# Substitutions in a nanobody against a MarR family regulator

The target was a MarR family winged helix-turn-helix transcriptional regulator.

Target sequence: MIENSDAVDGGVGPLSAYREAVDAKYGAGSRYGVALHLMRVERHVGATIESVLRQYKLSRPQWSVLTILHLAPATRIPLGRIATALQVHGTIITNAVDRLAVLGLAERVVDPGDRRSVLAIITDDGERCVDDIMTKLAEQQFGLKELAARDIGTLSRILNTVCPEE

Starting nanobody, numbered sequentially along the chain: QVQLVESGGGLVQAGGSLRLSCAASGSILDLYIMGWYRQAPGKQRDFLAVIFGRGRTNYADSVKGRFTISRDNAKNTAYLQMNSLKVEDTAVYYCAATSLASPSRKYWGQGTQVTVSS

The predicted pose of the binder on its target:
């Protein structure tokens, strides 16, 4: 029996006995069960995001590039800088930008001052696409609809303790 | 790495105006958004304003309509125009630069004191 209705509560139910045995043997302090549950929550949030992106024919890397172009102060950004910033291989960014260009959401241009450098530029359709997607994600509360505003604040504080952002 | 230097703080009478500047230096600044925060004595650091994209802005409710953020990309400088200042605006004002690729990469300036007297 792999699943039950208790999975939401951090592993209370049949899997709790397994997690308790791990805690007892290795001194994990319930951390193993929490880690497993966090990975399930990540998949849930990711699935929510991807379901919206699919309506616009976008992948996660394409969305990341598009949002960077939308939010960045510069209107033209070298593909290499995006790859470095996202810590991904340049081919991932090249492929993402190529796909965005096919969709009319971004453009590739050769840098007039350095013909070996390719720049990405978001289009007006791309700007509208980001706004549309963000609106739909906000309507679904980014997959966190079950949490009250108070719980969101508590969760944000706890997550920042584990992996600080700001 | 990114370095931020705030300037323009000082003493001003209530109802007055002040313009803060934040000069940024470093590589890959075109992938950072800039914002302003403040911290009054004994209080937490509060968000005030952020500028991103092609001049889009967002403001905390407490300063909306009185404060204006702007950015000169050629000079890598952000500004905070503060009008109709109140005594409760007295605080240390901080500039911040946040990475678009990794929000955990946030740089802070040293802060500049703003004191509003009645």
């Amino acid at each position: 029996m792999i699943e039950n209705s208790d999975a939401v509560d951090g592993g209370v139910g049949p899997l709790s006995a397994y997690r308790e045995a791990v805690d007892a043997k290795y001194g994990a302090g319930s951390r193993y069960g929490v880690a497993l549950h966090l990975m399930r929550v990540e998949r849930h949030v990711g699935a929510t995001i991807e379901s919206v992106l699919r309506q616009y024919k976008l992948s996660r890397p394409q969305w990341s590039v598009l949002t960077i172009l939308h939010l960045a102060p510069a209107t033209r950004i070298p593909l290499g800088r995006i790859a470095t910033a996202l810590q991904v291989h340049g081919t991932i960014i090249t492929n993402a930008v190529d796909r965005l260009a096919v969709l009319g959401l971004a453009e590739r241009v050769v840098d007039p001052g350095d013909r070996r450098s390719v720049l990405a530029i978001i289009t007006d359709d791309g700007e509208r696409c980001v706004d549309d997607i963000m609106t739909k994600l906000a309507e679904q509360q980014f997959g966190l609809k079950e949490l009250a505003a108070r719980d969101i604040g508590t969760l944000s504080r706890i997550l920042n303790t584990v992996c600080p952002e700001e | 790495q990114v370095q931020l230097v705030e300037s323009g703080g000082g003493l001003v009478q209530a109802g007055g105006s002040l313009r803060l500047s934040c000069a940024a230096s470093g590589s890959i600044l075109d992938l950072y958004i800039m914002g302003w925060y403040r911290q009054a004595p004994g209080k937490q650091r509060d968000f005030l304003a952020v500028i991103f994209g092609r001049g889009r802005t967002n403001y905390a409710d407490s300063v909306k309509g009185r404060f204006t953020i702007s950015r000169d990309n050629a000079k890598n400088t952000a500004y905070l125009q503060m009008n109709s200042l109140k005594v409760e605006d007295t605080a240390v004002y901080y500039c911040a630069a946040t990475s678009l690729a990794s929000p955990s990469r946030k740089y802070w300036g040293q802060g500049t004191q703003v004191t509003v007297s009645s």

Every structure and binding effect described here was predicted by computation, and none was measured.

Design 1. Y32P caused a large predicted loss. In CDR1, Y32 had only grazed target P73, yet with proline the nanobody could not be placed reliably on the target. Proline restricts the backbone and removes its amide hydrogen, so it may have distorted the loop.

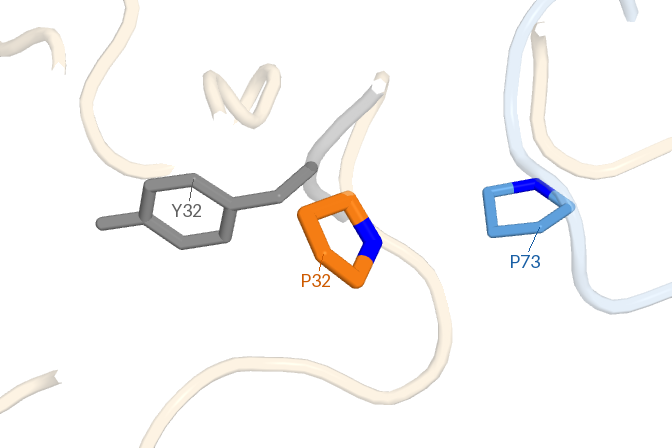
Y32P laid onto the earlier design's pose near target P73, with the old side chain gray, the new one orange and target residues blue. Here and below, any dashes link polar atoms that lie close in one sampled model; the text follows the consensus of the predictions, so the two can differ.

Design 2. S104A improved predicted binding and was carried forward. In CDR3, S104 had rested against target E165, which alanine hardly reached. Nearby, binder S102 gained backbone hydrogen bonds to target A85 and Q87, while binder A101 lost contact with target L86. Binder R56 traded its hydrogen bond to target H70 for packing. The benefit may have come from CDR3 settling differently.

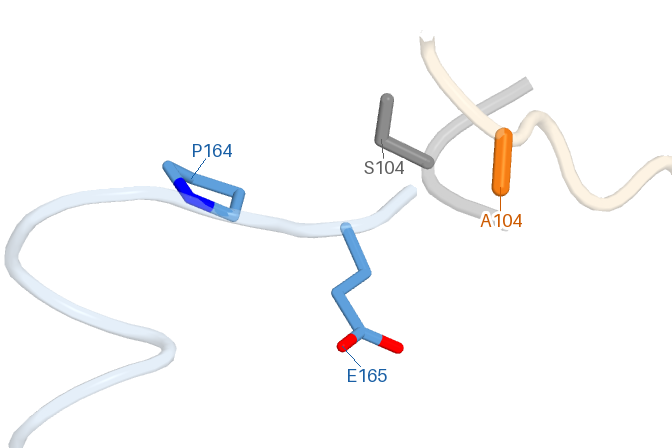
S104A with target P164 and E165.

Design 3. L100Y made a far poorer predicted binder than the best design so far. The CDR3 leucine had fitted against target L71 and A72, and the tyrosine variant had no dependable binding position. A larger ring with a polar tip probably did not suit this nonpolar patch.

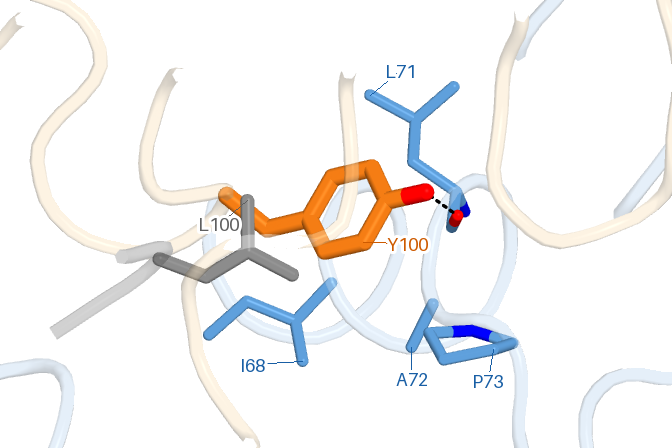
L100Y with target I68, L71, A72 and P73.

Design 4. I28N/Y32I/G53R greatly reduced predicted binding, leaving no well-defined complex. In CDR1, I28 had lain against target R81 and Y32 had brushed target P73. In CDR2, G53 had formed a backbone hydrogen bond with target L71. Arginine could have crowded that close approach, but its effect was not separated from the others.

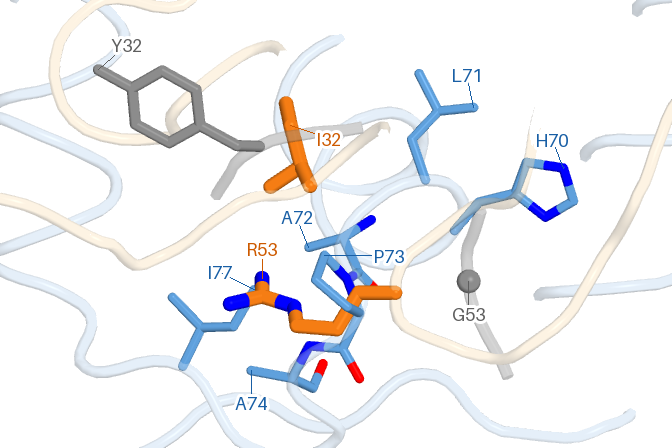
G53R and Y32I laid onto the earlier pose, with target H70, L71, A72, P73, A74 and I77.

Design 5. With S102G, the modelled interaction got weaker. This CDR3 position kept its backbone hydrogen bond with target A85 but lost the one to Q87, although binder R56 regained its hydrogen bond to target H70. Glycine's flexibility may have left the loop less firmly arranged.

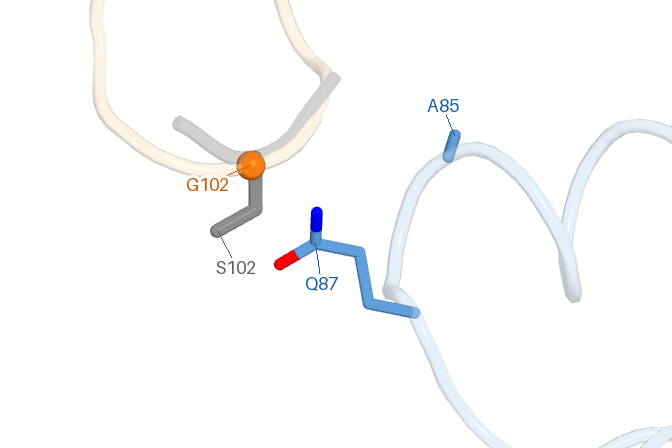
S102G with target A85 and Q87.

Design 6. Y32L was predicted to be harmful. Leucine skimmed target P73 much as tyrosine had, but binder S102 lost its backbone hydrogen bonds to target A85 and Q87. This suggested that a CDR1 residue with little target contact could still help position CDR3.

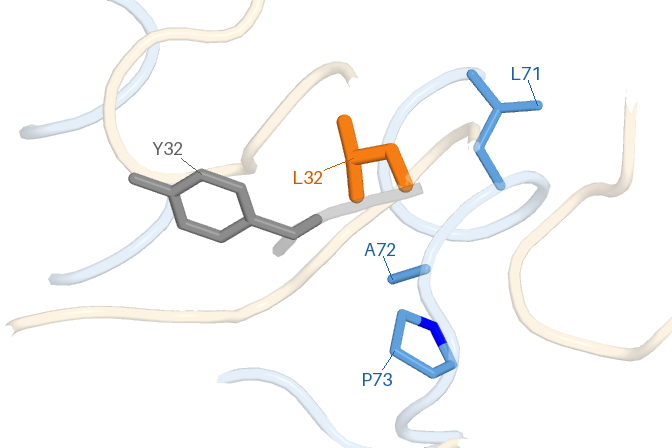
Y32L with target L71, A72 and P73.

Design 7. I33K brought a large predicted loss. I33, in CDR1, had made hydrophobic contact with target L71, and no trustworthy placement emerged with lysine. Putting a charge against that nonpolar side chain was the likely cost.

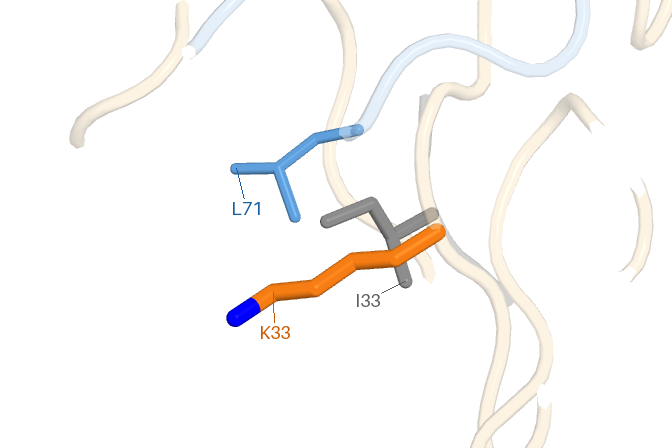
I33K laid onto the earlier pose beside target L71.

Design 8. F52I left predicted binding about unchanged and was not kept. Isoleucine at this CDR2 position leaned on target L71 as phenylalanine had, so the contact did not appear to require an aromatic ring.

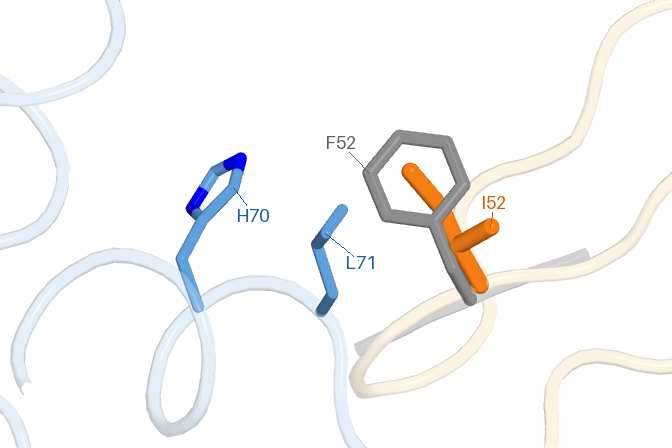
F52I with target H70 and L71.

Design 9. I28D gave a predicted gain, making I28D/S104A the best design so far. Isoleucine had simply lain against target R81, whereas aspartate formed a salt bridge with it. Pairing with the arginine's positive charge apparently outweighed the loss of contact between binder L31 and target I77.

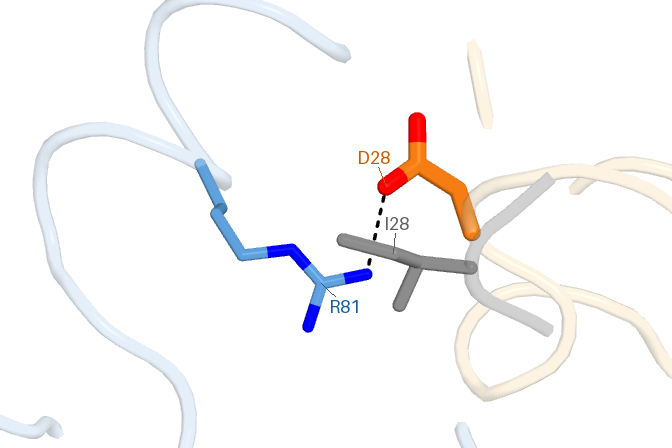
I28D with target R81.

Design 10. D30M was predicted to be harmless but no improvement, and was not retained. The CDR1 aspartate had touched target A74 and formed a salt bridge with R81, while methionine lay against target P78 instead. Binder D28 added packing against target R81, binder L31 recovered target I77, and binder R54 formed a salt bridge with target D124. These gains plausibly balanced the lost charge pair.

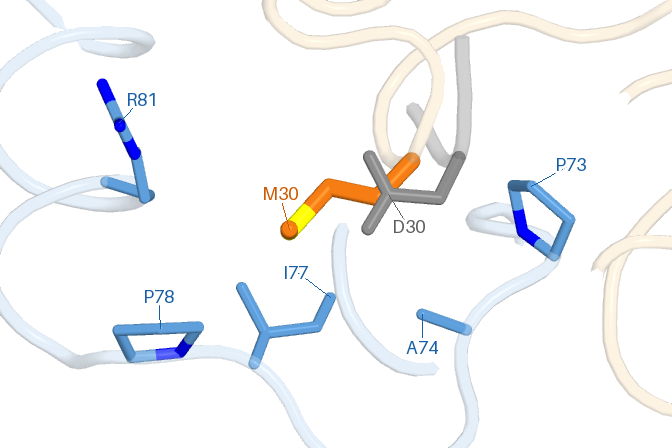
D30M with target P73, A74, I77, P78 and R81.

Design 11. D30E/A101F/S102G made the modelled interaction much weaker, and the binding position became uncertain. Previously, binder D30 had paired with target R81, A101 had sat against target A85, and S102 had hydrogen-bonded to target A85 and Q87. S102G had already been unfavorable alone, and phenylalanine may have been too bulky, but the loss could not be assigned to one substitution.

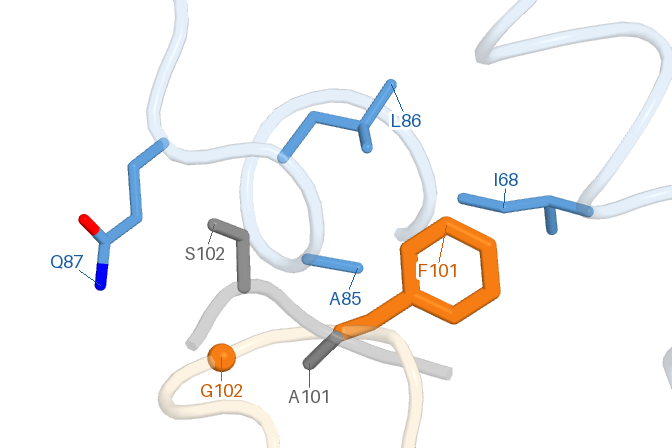
A101F and S102G laid onto the earlier pose, with target I68, A85, L86 and Q87.

Design 12. K106H sharply reduced predicted binding. The CDR3 lysine had made only glancing contact with target E165 and E166, yet the histidine variant found no reliable pose. Losing positive charge near these glutamates may have mattered, but such faint contacts did not explain the size of the effect.

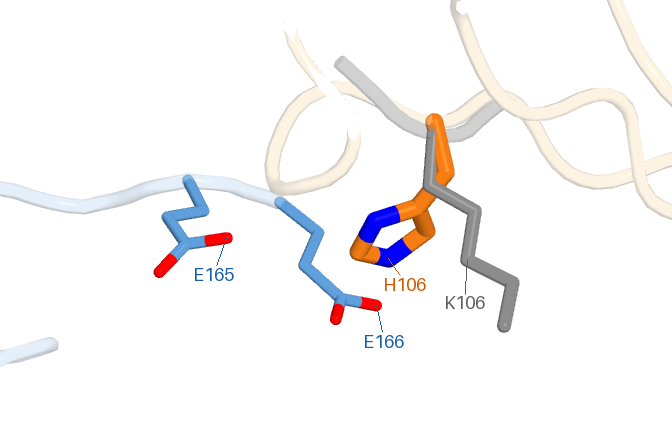
K106H laid onto the earlier pose near target E165 and E166.

Design 13. F52V produced a much poorer predicted binder. Valine still met target L71, but binder I33 no longer did, binder D28 lost its salt bridge with target R81, and binder D30 left target A74. Binder L31, R54 and N73 gained contacts with target I77, A72 and P73, respectively. In this sequence, the smaller side chain seemed to shift the interface at the expense of CDR1.

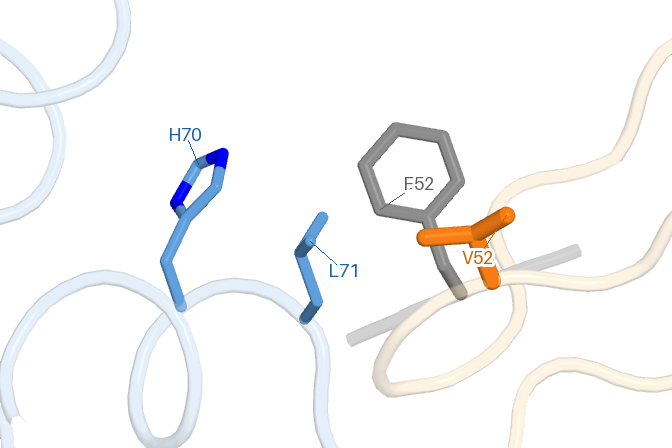
F52V with target H70 and L71.

Design 14. D30E/L100I/R105V was predicted to be very harmful, and no convincing complex formed in the model. Binder D30 had engaged target A74 and R81, L100 had covered target L71 and A72, and R105 in CDR3 had just reached target E165. A longer acid, different branching or the missing positive charge could each have contributed.

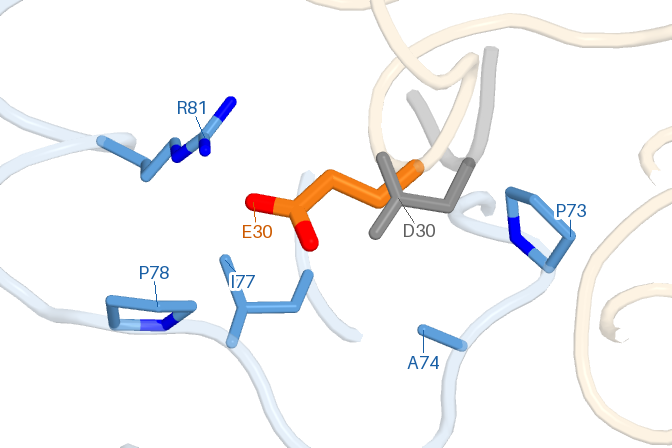
D30E with target P73, A74, I77, P78 and R81.

Design 15. With D30M/F52V/A101D, the modelled interaction got stronger, and all three substitutions joined the best design so far. M30 gave up aspartate's salt bridge but lay along target P78 and R81 and made a backbone hydrogen bond with target A74. D101 kept alanine's contact with target A85 and added a salt bridge to R81. V52 stayed on target L71, which binder I33 largely left, while binder L31 gained target I68 and I77 and binder D28 added packing against R81. Alone, D30M had been neutral and F52V strongly unfavorable, so context mattered. Engaging R81 from both CDR1 and CDR3 may have steadied the interface enough to accept valine, though A101D was never tested alone.

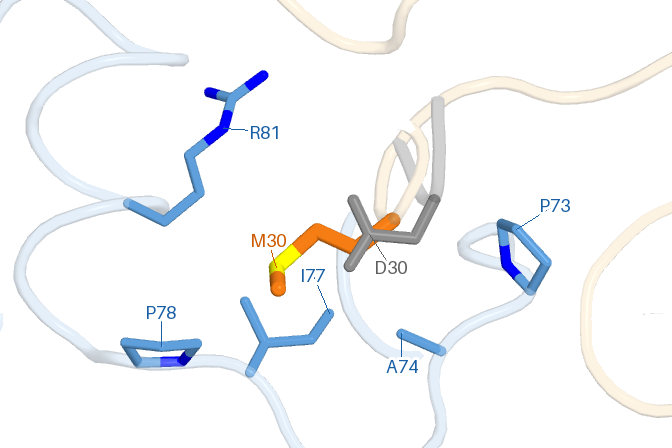
D30M with target P73, A74, I77, P78 and R81.

Design 16. V52T led to a large predicted loss. Valine had pressed against target L71, and with threonine the nanobody's placement was unresolved. The two residues are similar in shape, which pointed to the hydroxyl as a poor match for the leucine.

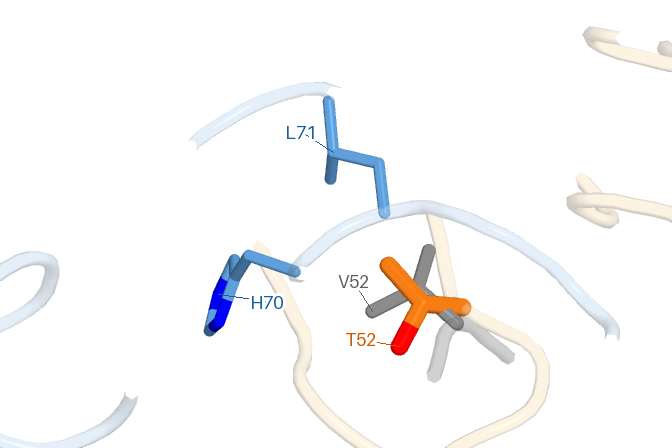
V52T with target H70 and L71.

Design 17. After D28H/I33L/D101E, predicted binding was greatly reduced. H28 still lay against target R81 but offered a hydrogen bond in place of the salt bridge. E101 kept target A85 yet no longer paired with R81. L33 made fuller contact with target L71, while binder M30 lost its hydrogen bond with target A74 and binder L31 lost target I68. The missing salt bridges were a plausible cause, although no substitution was isolated.

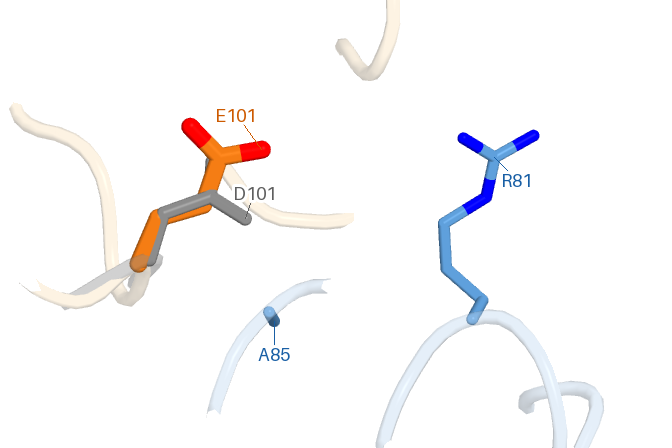
D101E with target R81 and A85.

The overall best was design 15, carrying I28D/D30M/F52V/A101D/S104A. It was a far better predicted binder than the starting nanobody, and its interface was modelled with confidence.

Final sequence: QVQLVESGGGLVQAGGSLRLSCAASGSDLMLYIMGWYRQAPGKQRDFLAVIVGRGRTNYADSVKGRFTISRDNAKNTAYLQMNSLKVEDTAVYYCAATSLDSPARKYWGQGTQVTVSS

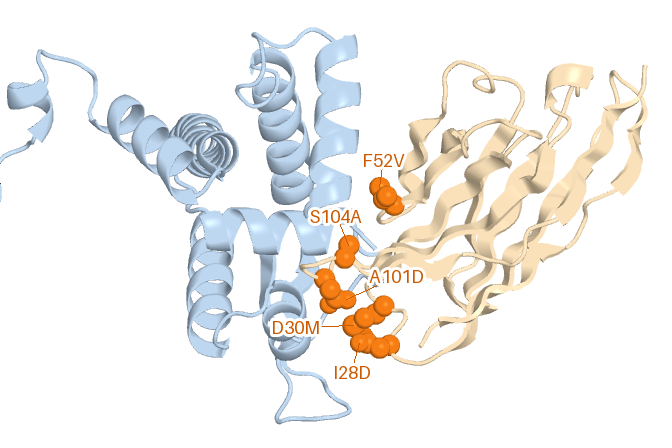
The whole final complex, with the target pale blue, the binder pale orange and side chains that differ from the start as orange spheres.

The predictions favored a binder that surrounded target R81 with negative charge and nonpolar packing: aspartates at binder positions 28 and 101, with M30 and L31 alongside. At target L71 they favored hydrophobic side chains, namely binder L100 and a nonpolar residue at position 52, where valine succeeded only together with D30M/A101D. Backbone hydrogen bonds from binder G53 to target L71, and from binder S102 to target A85 and Q87, supported these contacts, and those from S102 appeared with alanine at position 104. Binder R56 paired with target D131, and framework R71 and N73 met target P73.

The predictions argued against polar or charged side chains at binder positions 33 and 52, tyrosine at 100 and glycine at 102. They also favored keeping binder Y32 and K106, even though both scarcely touched the target.